# Mutating a nanobody against AhpD

The target is the alkyl hydroperoxide reductase AhpD from Rhizorhabdus wittichii.

Target sequence: MSLKEFADALPDYAKDIRLNVGSLLGDQTLTEQRKYGLLLACAHGSGYKPIVEATEAEVAGKLSPEAANAARAAAAVMAMNNVYYRFVHLASNKEYGQMPAKLRMNVIGSPGIEKDDFELFSLAVSAMNGCGLCIDSHEKVLRQHGVAADVIQTAARVGAVIKAAATVHATAV

Starting nanobody: QLQLVESGGGLVQAGGSMRLSCAASRNVEYFEMGWHRQAPGKQRELVAKIFWFGTSYADSVKGRFTISRDNTKNTVYLQMNSLKVEDTAVYYCAAIDTATLEYYWGQGTQVTVSS

Folding the sequences together gives this model.
């Protein structure tokens, strides 16, 4: 089942989400690596296996092995970092931000693809998980590297739509 | 192995400014880098750090100190403004390898703030 077919099967009450998935699939403003990498990273970031499988099928042959692995790694590392750094941000005791995290995250420095694309994937997953510290960090790096605000906004939109599609499918009666 | 060498310390009058440098022996782009200080008779404390998602500062230095990095020179800086006598300490550069979690330390540079 492709991501297109996944979306087409969504119930009528979620027509807006179905149409939004269609719009993401039809995007021509992003590079292919960014478009399909964002879809894949956000599918993995949702943690919902049916959308992961549909998106893996959708991007097959459209991403290099390195780009697909970077998208999966972004979701994996952000699943950890979005929890830890949201804890650091939300805790009233600010001492934790001064302490060593003691978490391995080498892939952030060596993603195997262009760093800005990995940063976009990581930003989108961080938006899905609501880690403000992580969102601001990735956004700052991207803007400093000259990535346009509308590209960053699109990455967040991919996260929003994929999460909604996964939620509808998981809860449909 | 990673070697860190601090420079830029010395004597400065209160209210003055000083810039510390930490030269790394190899690329440290993916390391968490930081500055610590140890005043006589006190425990070593974190002053500032810079990592993949930003910077963090001890409350005692916020608004006065700025950490930055130049990855092309493998160098981390600490800009210290509005210095106080209480800032007198040995300042150490530190690095954490995010692959191994190993800590690396420089030998330290003395900063003395006179009244």
């Amino acid at each position: 089942m492709s991501l297109k077919e996944f979306a087409d099967a969504l119930p009528d009450y979620a027509k807006d989400i179905r149409l939004n998935v269609g719009s993401l699939l039809g995007d021509q403003t992003l590079t292919e690596q960014r478009k399909y990498g964002l879809l894949l990273a956000c599918a993995h970031g949702s943690g919902y296996k049916p959308i992961v499988e549909a998106t893996e099928a959708e991007v097959a042959g459209k991403l290099s092995p390195e780009a697909a692995n970077a998208a999966r790694a972004a979701a994996a590392v952000m699943a950890m970092n979005n929890v830890y750094y949201r804890f650091v941000h939300l805790a009233s005791n600010k001492e934790y931000g001064q302490m060593p995290a003691k978490l391995r995250m080498n892939v952030i420095g060596s993603p195997g693809i262009e760093k800005d694309d990995f940063e976009l994937f990581s930003l989108a997953v961080s938006a899905m998980n609501g880690c403000g510290l992580c969102i601001d960090s990735h956004e700052k790096v991207l803007r400093q590297h000259g990535v346009a605000a509308d590209v960053i906004q699109t990455a967040a939109r991919v996260g929003a739509v994929i999460k909604a599609a996964a939620t509808v499918h998981a809860t449909a009666v | 192995q990673l070697q860190l060498v601090e420079s830029g310390g010395g004597l400065v009058q209160a209210g003055g400014s000083m810039r510390l440098s930490c030269a790394a022996s190899r690329n440290v782009e993916y390391f968490e880098m930081g500055w610590h200080r140890q005043a006589p008779g006190k425990q070593r404390e974190l002053v500032a750090k810079i990592f993949w998602f930003g910077t963090s500062y001890a409350d005692s230095v916020k608004g006065r100190f700025t950490i930055s990095r130049d990855n092309t020179k493998n160098t981390v800086y600490l800009q210290m403004n509005s210095l106080k006598v209480e800032d007198t300490a040995v300042y150490y550069c530190a690095a954490i390898d995010t692959a191994t979690l190993e800590y690396y330390w420089g030998q330290g540079t003395q900063v003395t703030v006179s009244s």

The site on AhpD includes a loop running from M99 to M105 and helical residues such as N81, Y85, Q98, E119, S137 and H138. Both chains are numbered sequentially, without an antibody scheme. All structures and binding effects here are computed, not measured. Each mutant is compared with the parent sequence, the best design so far.

## Y to N at position 57

Q: What happens when this CDR2 tyrosine becomes a smaller asparagine?

A: The mutant ranks about the same, so the parent sequence stays. Y57 has a backbone hydrogen bond with target Q98, which N57 only grazes. The ring seems to contribute little.

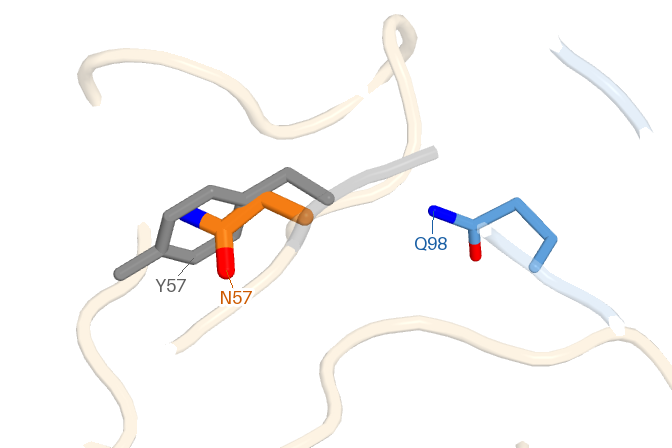
Y to N at position 57 beside target Q98, with the old side chain gray, the new one orange and the target blue. Here and below, any dashes link polar atoms that lie close in one sampled model; a bond that most other predictions lack is treated as absent in the text.

## K to I at position 49

Q: How does a hydrophobic isoleucine fare in place of this CDR2 lysine?

A: It is expected to reduce affinity, and K49 stays. Lysine hydrogen-bonds to the backbone of target G97 and M99, which an isoleucine side chain cannot do. That may explain the loss, though the mutant's placement is uncertain.

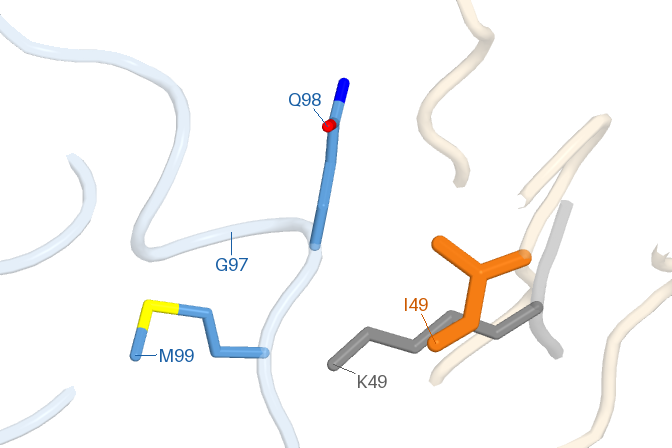
K to I at position 49, with target G97, Q98 and M99.

## L to I at position 101

Q: Does moving the branch point of this CDR3 side chain matter?

A: The ranking hardly moves, and L101 is retained. Leucine rests against target K102, L103 and R104. The mutant cannot be positioned reliably, so contacts do not explain the tie.

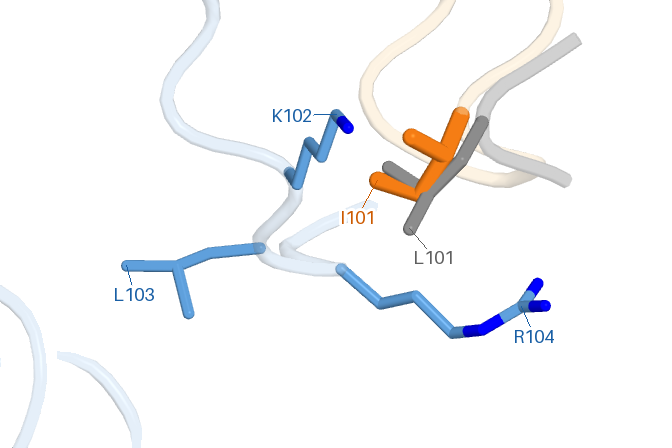
L to I at position 101, with target K102, L103 and R104.

## W to Y at position 52

Q: What follows from trading tryptophan for tyrosine in CDR2?

A: The mutant ranks far higher and becomes the parent sequence. W52 lies against target N81, Y85, M105, I108 and H138. Y52 sits among target I108, E119, S137, H138 and V141, keeping a backbone hydrogen bond with S137 and adding hydrogen bonds to E119 and H138.

Binder F51 and F53 now reach target Y85 and N81, respectively, suggesting that the smaller ring makes room for its neighbors. Binder E32 also gains a hydrogen bond to the backbone of target A101, while binder L101 leaves target L103.

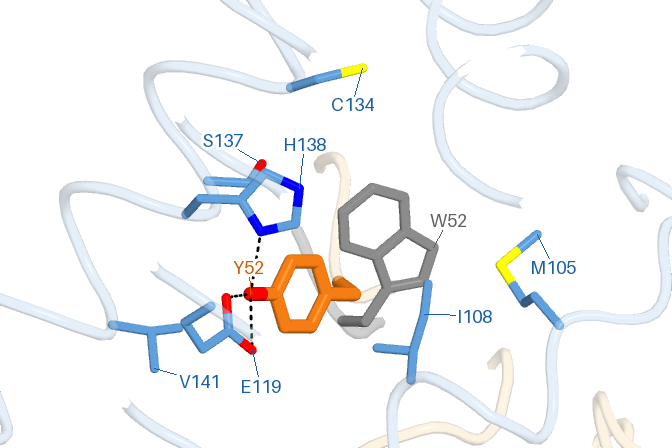
W to Y at position 52, with target M105, I108, E119, S137, H138 and V141.

## Y to F at position 52

Q: What if the new tyrosine loses its hydroxyl?

A: Predicted binding is essentially unchanged, and Y52 stays. F52 gives up the hydrogen bonds to target E119 and H138 but still touches both, along with S137 and V141. Ring fit probably matters more than the hydroxyl, although a new hydrogen bond from binder Y30 to target E119 may compensate.

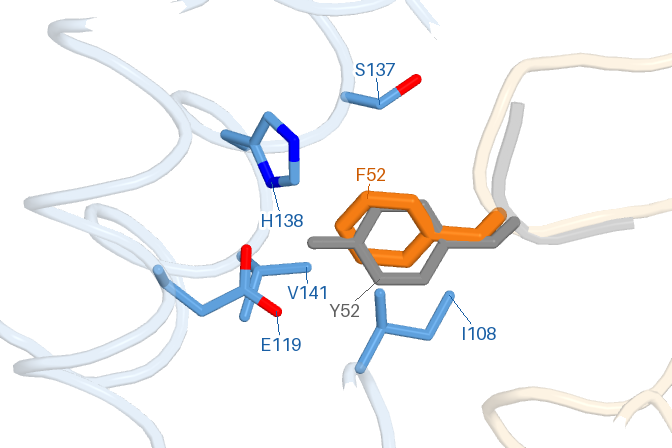
Y to F at position 52, with target E119, S137, H138 and V141.

## F to T at position 53

Q: How does a small, polar threonine compare with this CDR2 phenylalanine?

A: It is predicted to destabilize the complex greatly and is dropped. F53 nestles among target N81, Y85, I108, C134, S137 and H138. T53 only hydrogen-bonds to target S137 and touches K140, while binder Y52 loses its hold on target H138. The new polar contact apparently cannot replace such broad packing.

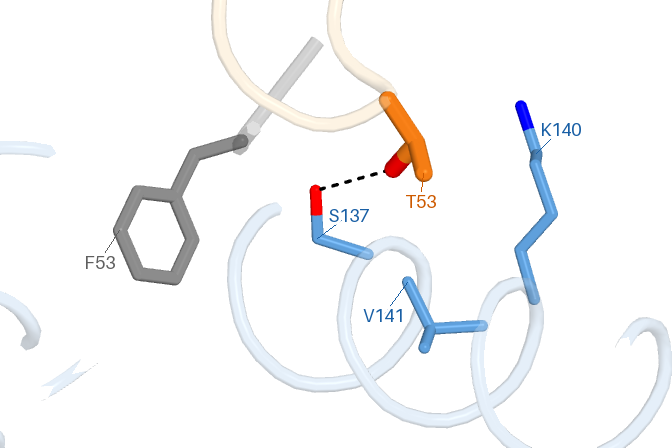
F to T at position 53, with the old binder laid onto the new pose near target S137, K140 and V141.

## I to F at position 96

Q: What does an aromatic ring do at this CDR3 position?

A: The mutant ranks far lower, so I96 remains. Isoleucine sits against target P100. The larger ring may crowd that loop, but without a dependable structure for the mutant, this is conjecture.

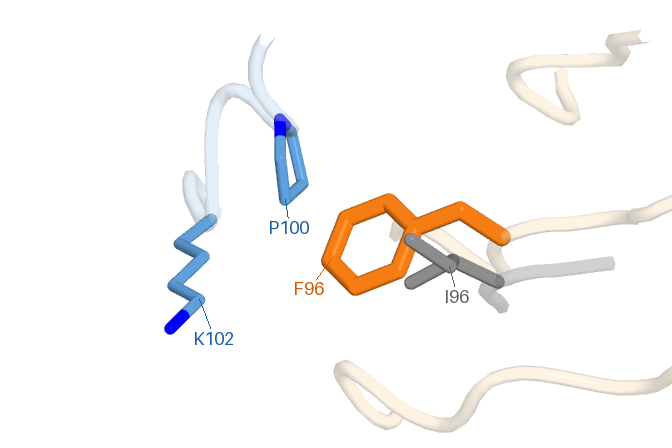
I to F at position 96, with target P100 and K102.

## Y to M at position 52

Q: What happens when a flexible methionine replaces this CDR2 ring?

A: The mutation is expected to hurt and is not kept. M52 retains contact with target I108 and the backbone hydrogen bond with S137, but loses tyrosine's interactions with target E119, H138 and V141. Hydrophobicity alone seems insufficient.

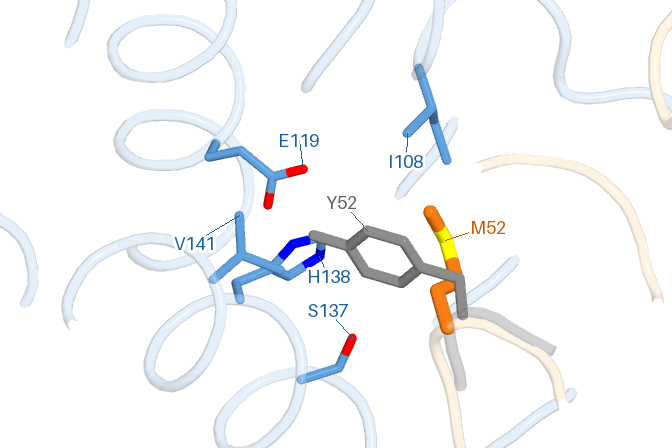
Y to M at position 52, with target I108, E119, S137, H138 and V141.

## F to Y at position 53

Q: What does adding a hydroxyl to this CDR2 ring do?

A: It is expected to enhance affinity, and Y53 enters the parent sequence. The ring loses target I108 but still meets N81, Y85, C134, S137 and H138, and it now hydrogen-bonds to N81 and H138. Tyrosine plausibly satisfies polar groups that phenylalanine merely covers.

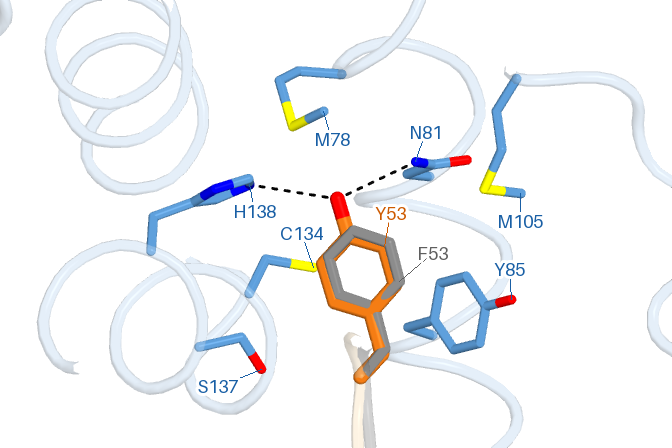
F to Y at position 53, with target N81, Y85, C134, S137 and H138.

## Y to N at position 52

Q: With Y53 in place, how does asparagine fare next door?

A: This mutant ranks lower, leaving Y52 in place. N52 keeps only the backbone hydrogen bond with target S137, losing the bonds to target E119 and H138 and the packing against V141. Its amide is probably too short to stand in for the ring.

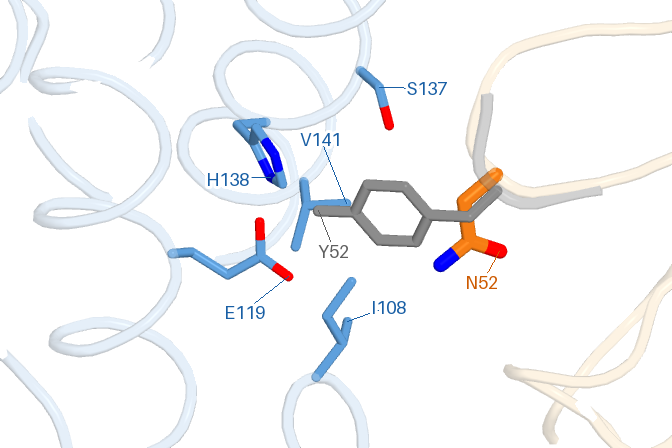
Y to N at position 52, with target E119, S137, H138 and V141.

## Y to Q at position 57

Q: What about glutamine at this CDR2 position?

A: It ranks level with the parent sequence and is not adopted. Both Y57 and Q57 make the backbone hydrogen bond with target Q98. As with asparagine, side-chain identity appears unimportant.

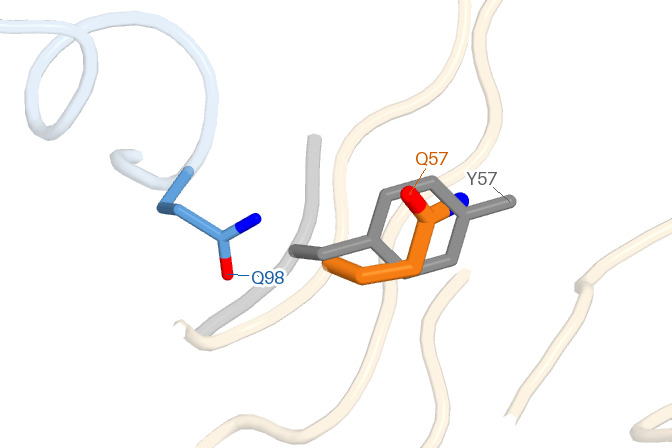
Y to Q at position 57, with target Q98.

## S to H at position 56

Q: What comes of enlarging this CDR2 serine to histidine?

A: The mutation is expected to help slightly and is carried forward. Both residues hydrogen-bond to the backbone of target G97 and lean on G97 and Q98. Binder Y53 gains contact with target L133, but the contacts offer no clear cause for the small gain.

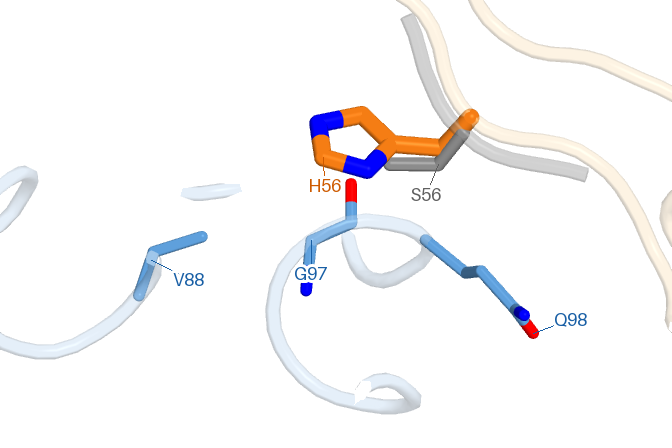
S to H at position 56, with target V88, G97 and Q98.

## T to A at position 98

Q: What if this CDR3 threonine is trimmed to alanine?

A: The change is predicted to destabilize the complex, so T98 stays. The backbone-to-backbone hydrogen bond with target M105 survives, but the packing against that methionine disappears. Threonine's side chain therefore seems to contribute in its own right.

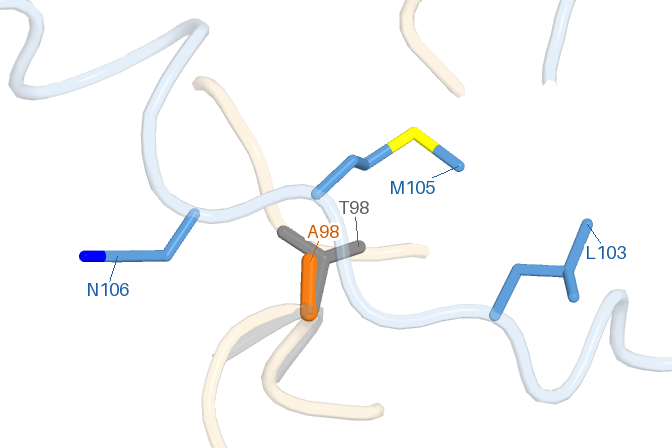
T to A at position 98, with target L103, M105 and N106.

## Y to F at position 30

Q: Does removing this CDR1 hydroxyl make a difference?

A: No appreciable change is predicted, and Y30 remains. Either ring lies against target I108 and G109, and the parent's hydroxyl makes no hydrogen bond to the target, which probably explains the tie.

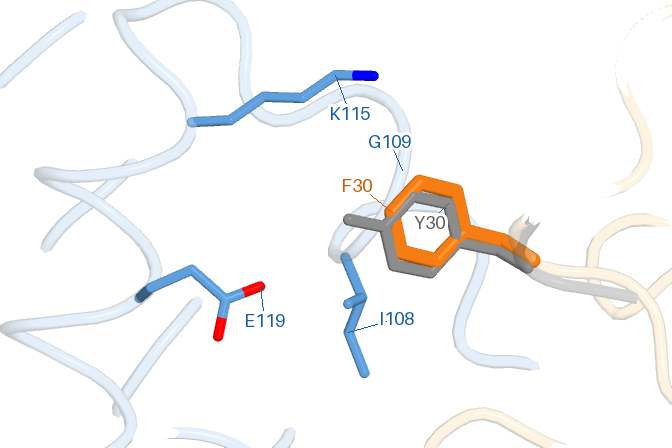
Y to F at position 30, with target I108, G109, K115 and E119.

## The resulting design

The best design carries W to Y at position 52, F to Y at position 53 and S to H at position 56. It ranks far higher than the starting nanobody, and its interface is predicted with moderate confidence.

Final sequence: QLQLVESGGGLVQAGGSMRLSCAASRNVEYFEMGWHRQAPGKQRELVAKIFYYGTHYADSVKGRFTISRDNTKNTVYLQMNSLKVEDTAVYYCAAIDTATLEYYWGQGTQVTVSS

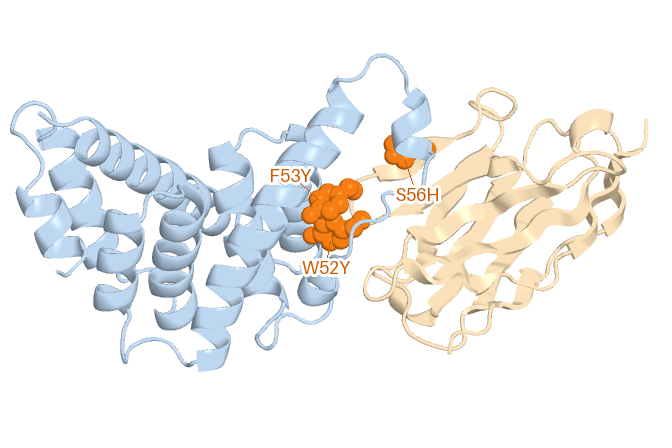
The final complex, with the target pale blue, the binder pale orange and the side chains that differ from the start as orange spheres.

## What AhpD wants from a binder

The predictions favor neighboring aromatic rings at binder positions 52 and 53, set against target S137 and H138. At 52, tyrosine and phenylalanine do about equally well, while tryptophan, methionine and asparagine rank lower. At 53, tyrosine is preferred, apparently because it combines broad packing with hydrogen bonds to target N81 and H138, and threonine is strongly disfavored.

Along the target stretch from G97 to M105, the predictions favor keeping binder K49 as a hydrogen-bond donor, and I96 and T98 as compact, branched packing groups. They argue against isoleucine at 49, phenylalanine at 96 and alanine at 98. Histidine at binder position 56 has a slight predicted edge, while positions 30, 57 and 101 tolerate the substitutions tried without benefiting from them.